# Shaping a nanobody against a DUF2007 domain

A tryptophan in a cysteine-bearing loop marks this site on a DUF2007 domain-containing protein from Betaproteobacteria. Nearby, a helix presents tyrosine, leucines and charged side chains. All structures and binding effects here are computed, not measured.

Target: MRRVYVATTPLDAYLLRDQLAHAGIDAKVFNEFARGALGDIPCDAAQPQLWVDDEDEARAESVVRDFATRRATAGSRSCRHCGEENPESFELCWNCGAGL

Starting nanobody binder: QVQLVESGGGSVQPGESLRLSCQASGRDSNLLRMAWYRQAPGKQRELVARIRIDGRTAYGDSAWGRFTISRDNTRNTVYLQMTSLNVEDTAVYYCNGIGLDLDYSGNARLYWGRGTQVTVSS

Numbering runs sequentially along each chain, not by an antibody scheme. Each candidate is built on, and compared with, the best design so far.

## R52L + N107P

Binder Arg52 salt-bridges target Glu84, hydrogen-bonds to Asn95 and rests on Trp94. Binder Asn107 contacts target Phe90 and bonds to Glu91's backbone. How would these swaps change engagement?

Result: Predicted engagement weakens sharply, with no reliable placement. Losing polar partners at both positions is a plausible cause.

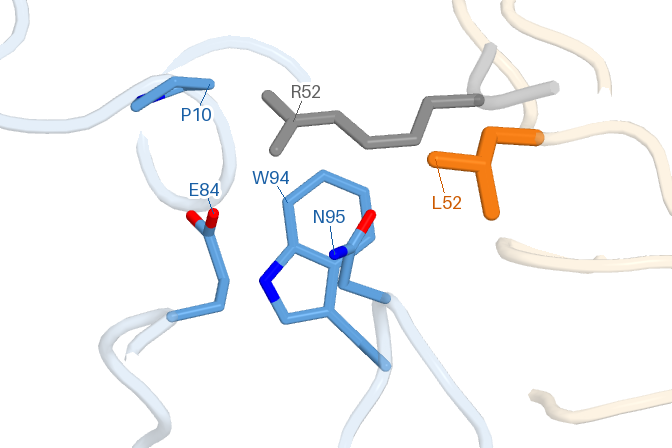
R52L near target Glu84, Trp94 and Asn95, with the old side chain gray, the new orange and target residues blue. In every panel, a dashed line is a polar contact in that particular model; the text goes by what most predictions agree on, which may be fewer bonds.

## D54N + I98R

Binder Asp54 touches target Tyr14, and binder Ile98 lies against target Leu92 and Trp94. Are these swaps cause for worry?

Result: Yes, predicted binding is far worse, and the pose is uncertain. Arginine may be too long and charged for that hydrophobic patch.

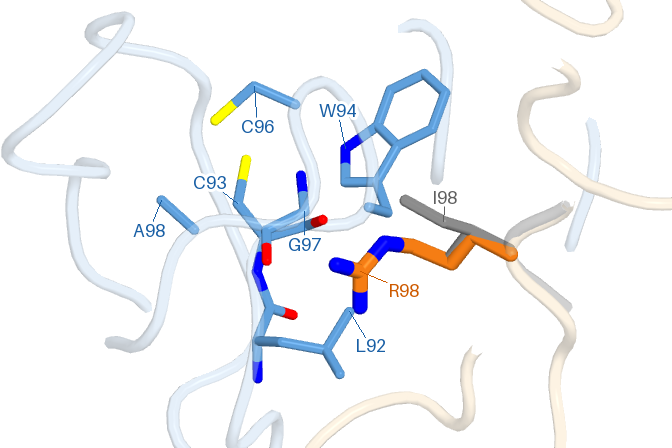
I98R, overlaid on the earlier pose, near target Leu92 and Trp94.

## I98V + N107Q

Binder Ile98 meets target Leu92 and Trp94, while binder Asn107 meets target Phe90 and Glu91. Is this candidate stronger or weaker?

Result: Neither; it is predicted to be equivalent and is not kept. Val98 retains only target Trp94, while Gln107 bonds to the target backbone at Ser89 and Glu91. Losses and gains may cancel.

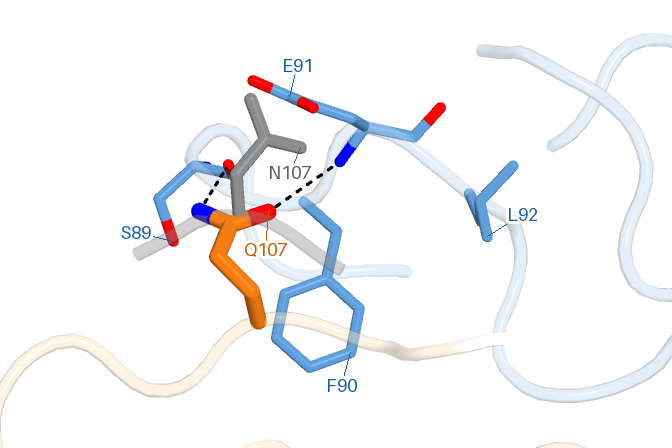
N107Q beside target Ser89, Phe90 and Glu91.

## R50N + R52E

Binder Arg50 grazes target Asn95, and binder Arg52 pairs with target Glu84. Are these swaps favourable?

Result: They are predicted to be unfavourable, with no dependable pose. Target Glu84 would probably repel the new glutamate.

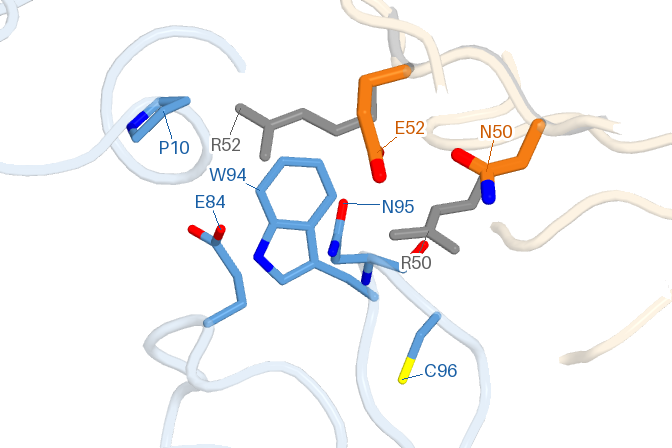
R50N + R52E, overlaid on the earlier pose, near target Glu84 and Asn95.

## I53D + G55L

Binder Ile53 leans on target Tyr14; binder Gly55 has no lasting contact. Gain, loss or wash?

Result: A predicted loss, leaving the placement unresolved. Aspartate may be a poor substitute for hydrophobic contact with the ring.

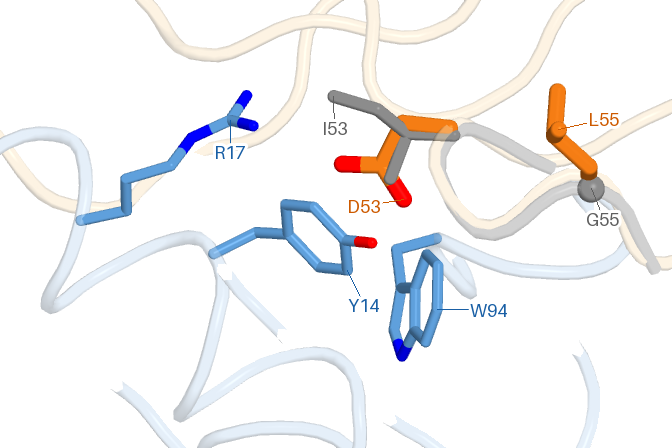
I53D + G55L, overlaid on the earlier pose, near target Tyr14.

## L100I + L102Y

Binder Leu100 touches target Leu15 and Phe90, while binder Leu102 has no regular partner. Does this candidate show enhanced affinity?

Result: Yes, predicted affinity rises, and both swaps carry forward. Ile100 keeps the same partners. Tyr102 hydrogen-bonds to target Asp18 and touches His22, so wider coverage of the helix may explain the gain.

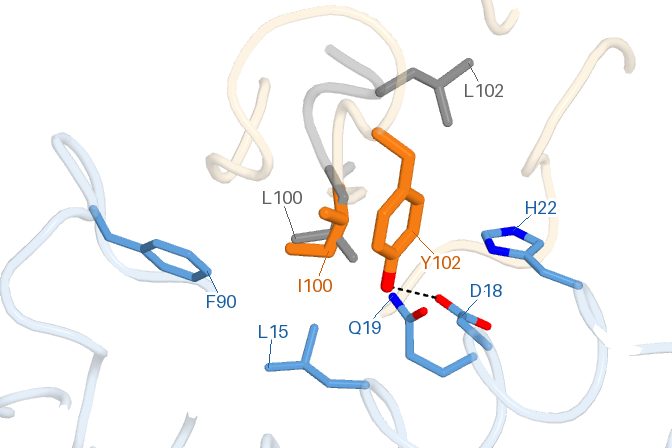
L100I + L102Y near target Leu15, Asp18, His22 and Phe90.

## L32E + D54Y

Binder Leu32 now sits against target Tyr14 and Trp94, and binder Asp54 also touches Tyr14. What happens to engagement?

Result: It weakens greatly in the prediction, and the pose is doubtful. Placing a charge between two aromatic residues is probably costly.

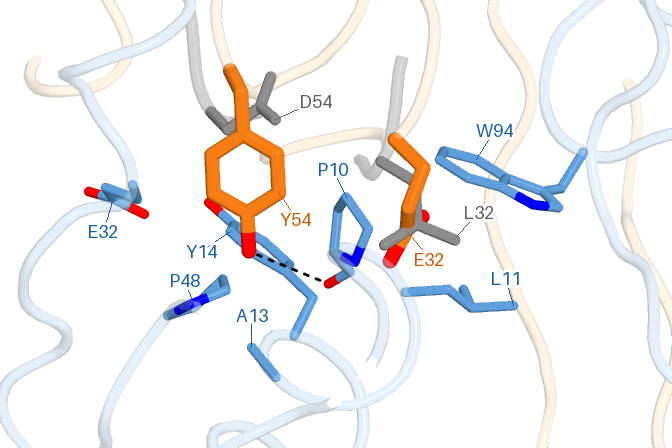
L32E + D54Y near target Tyr14 and Trp94.

## R33S + N107Q

Binder Arg33 skims target Trp94, Asn95 and Cys96. Binder Asn107 touches target Phe90 and bonds to the Ser89 and Glu91 backbone. Are these swaps cause for worry?

Result: No, predicted binding improves, and both are kept. Ser33 bonds to target Asn95's backbone, and binder Arg50 now bonds to target Cys96's. Gln107 keeps its bonds and adds packing against target Glu91. The small serine may let the loop sit closer.

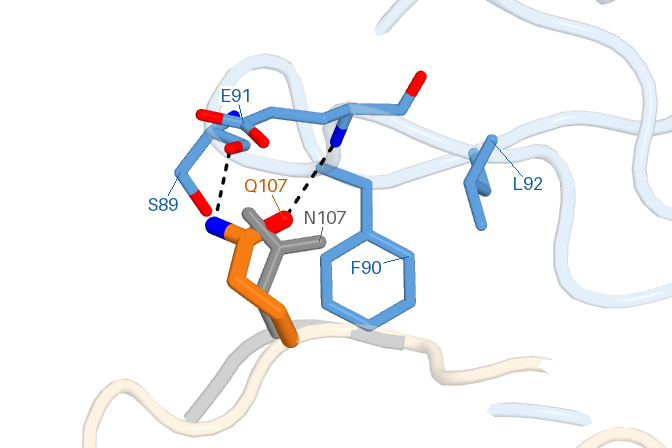
N107Q along target Ser89, Phe90 and Glu91.

## D54E + Y102F

Binder Asp54 only brushes target Pro10 and Tyr14. Binder Tyr102 bonds to target Asp18 and touches His22. Stronger or weaker?

Result: Stronger, the model suggests, so both carry forward. Glu54 reaches target Pro10, Ala46 and Pro48, while Phe102 lies along target Tyr14, Leu15 and Asp18. Binder Ile53 gains target Pro10 and Asn31. Broader packing may outweigh the lost hydrogen bond.

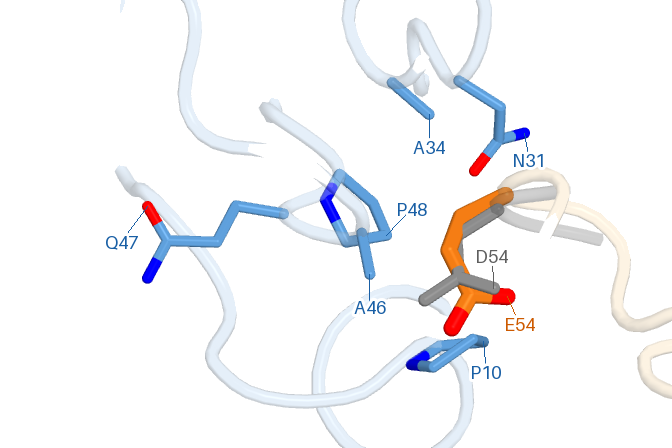
D54E near target Pro10, Ala46 and Pro48, with the old binder overlaid on the new pose.

## I98W + L110H

Binder Ile98 contacts target Trp94 and Cys96, and binder Leu110 contacts target Leu92. Favourable or unfavourable?

Result: Strongly unfavourable in the model, with no trustworthy pose. Rings may crowd a surface suited to aliphatic side chains.

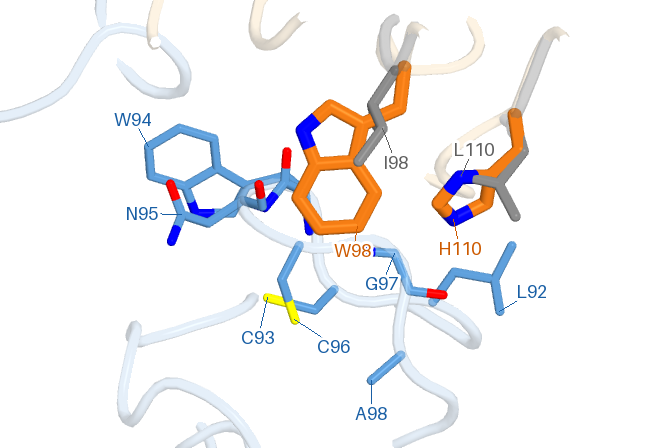
I98W + L110H, overlaid on the earlier pose, near target Leu92, Trp94 and Cys96.

## N30L + R50T

Binder Asn30 rests on target Tyr14, and binder Arg50 bonds to target Cys96's backbone. Gain, loss or wash?

Result: A large predicted loss. The pose shifts, Leu30 hardly reaches target Tyr14, and Thr50 holds no contact. Threonine is probably too short to replace arginine's bond.

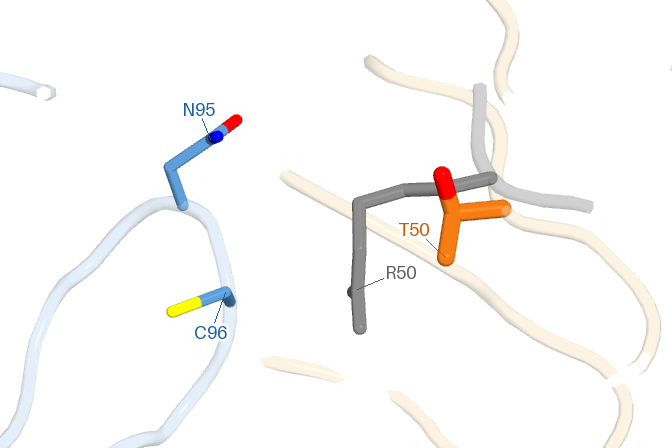
R50T near target Asn95 and Cys96.

## I53T + L110F

Binder Ile53 touches target Pro10, Tyr14 and Asn31, while binder Leu110 meets target Leu92. Is affinity enhanced?

Result: No, predicted affinity falls steeply, and no clear pose emerges. Threonine offers less hydrophobic surface, and phenylalanine may be too bulky.

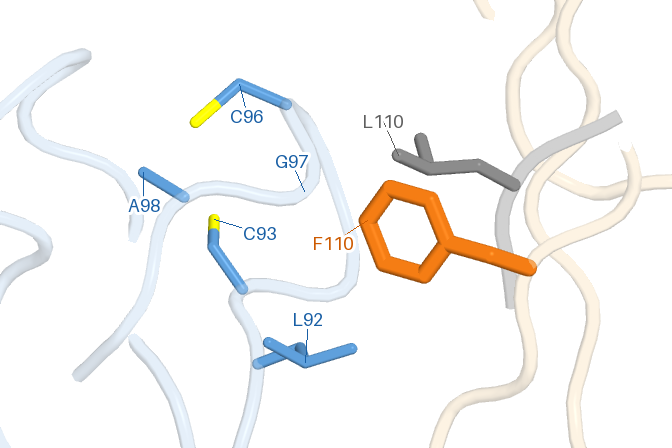
L110F near target Leu92, Cys96 and Gly97.

## L32F + F102Y

Binder Leu32 nestles among target Pro10, Leu11, Tyr14 and Trp94. Binder Phe102 covers target Tyr14, Leu15 and Asp18. How does engagement change?

Result: It is predicted to weaken greatly. Phe32 trades target Pro10 for Leu15, and Tyr102 bonds to target Asp18 again. Binder Ile53 loses target Pro10 and Asn31, suggesting that the ring at 32 displaces neighbouring contacts.

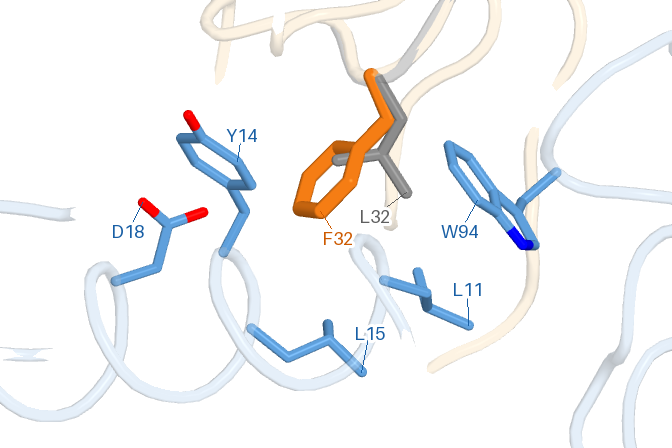
L32F among target Leu11, Tyr14, Leu15 and Trp94, with the old binder overlaid on the new pose.

## N30D + G106V

Binder Asn30 touches target Tyr14, and binder Gly106 grazes target Phe90. Are these swaps cause for worry?

Result: No, binding is expected to improve, and both are kept. Asp30 retains target Tyr14 and salt-bridges Arg17, while Val106 presses against target Phe90. Either the charge pair or the hydrophobic contact could be responsible.

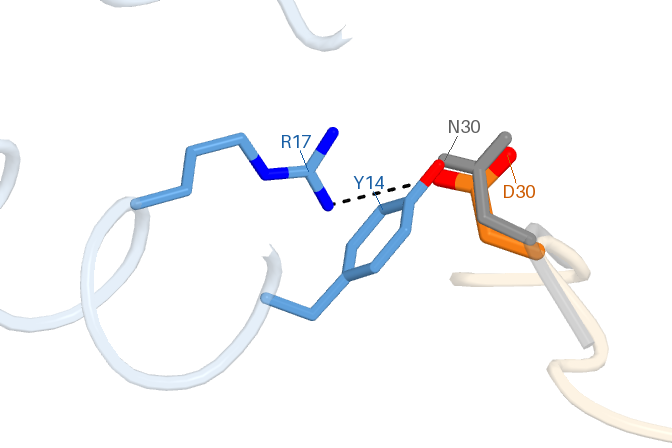
N30D beside target Tyr14 and Arg17.

## F102Y + L110V

Binder Phe102 contacts target Leu15 and Asp18, and binder Leu110 contacts target Leu92 and Gly97. Stronger or weaker?

Result: Neither; predicted binding is comparable, and the swaps are not kept. Tyr102 bonds to target Tyr14's backbone, while Val110 retains only target Gly97. Both positions seem to tolerate a close relative.

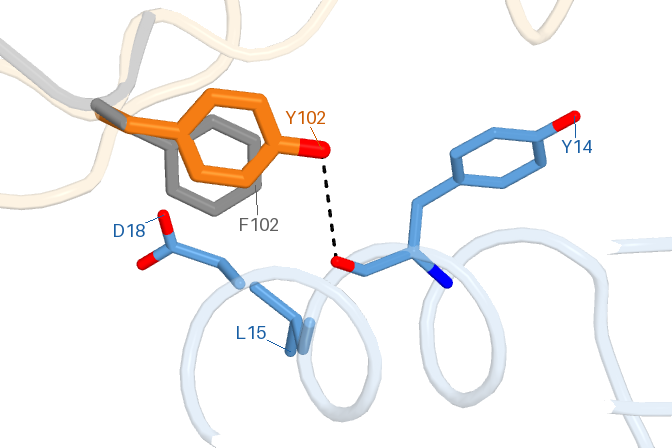
F102Y near target Tyr14, Leu15 and Asp18.

## I53Q + Q107R

Binder Ile53 meets target Pro10, Tyr14 and Asn31. Binder Gln107 touches target Phe90 and bonds to the Ser89 and Glu91 backbone. Favourable or unfavourable?

Result: Unfavourable, by prediction. Gln53 loses target Asn31, and Arg107 merely brushes target Phe90. The missing backbone bonds probably contribute.

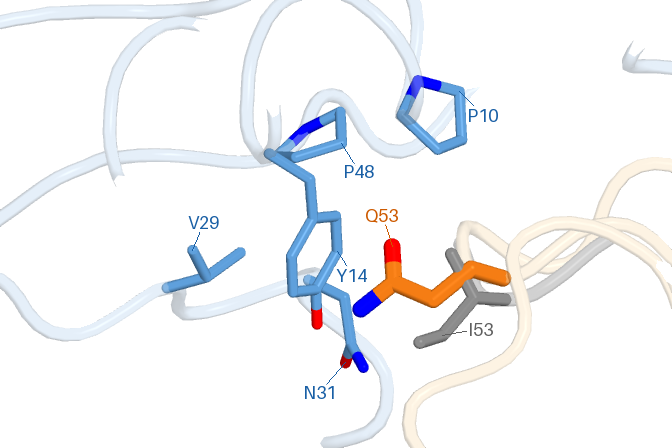
I53Q near target Pro10, Tyr14 and Asn31.

## The resulting design

The best design overall carries N30D + R33S + D54E + L100I + L102F + G106V + N107Q. It is predicted to bind far better than the start, with a confidently modelled interface.

Final binder: QVQLVESGGGSVQPGESLRLSCQASGRDSDLLSMAWYRQAPGKQRELVARIRIEGRTAYGDSAWGRFTISRDNTRNTVYLQMTSLNVEDTAVYYCNGIGIDFDYSVQARLYWGRGTQVTVSS

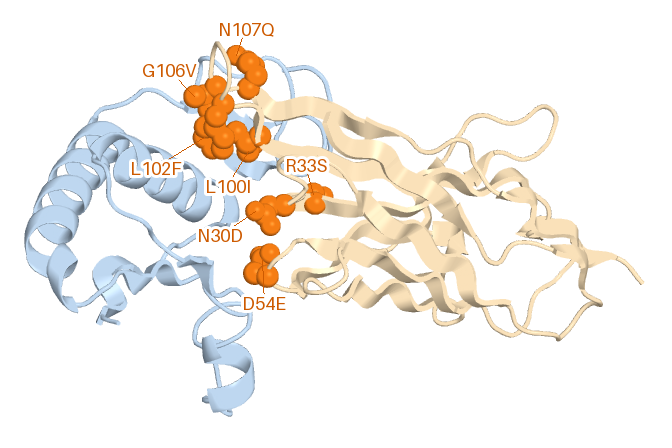
The whole final complex, with the target pale blue, the binder pale orange and changed side chains as orange spheres.

## What does this target want?

Because swaps came in pairs, individual preferences are inferences. The predictions favour aliphatic side chains on the target's hydrophobic surface: binder Leu32 and Ile98 at Trp94, Ile53 at Pro10 and Tyr14, Ile100 and Val106 at Phe90, and Leu110 at Leu92. Binder position 102 suits phenylalanine or tyrosine against the helix, and Glu54 reaches target Pro48.

Among polar contacts, they favour binder Asp30 opposite target Arg17 and binder Arg52 opposite target Glu84. Binder Ser33 and Arg50 bond to the target backbone around Asn95 and Cys96, and an amide at binder 107 does so at Ser89 and Glu91.

On the binder, the predictions argue against rings at 32, 98 or 110, charges at 32 or 98, polar residues at 53, proline or arginine at 107, and giving up Arg50 or Arg52.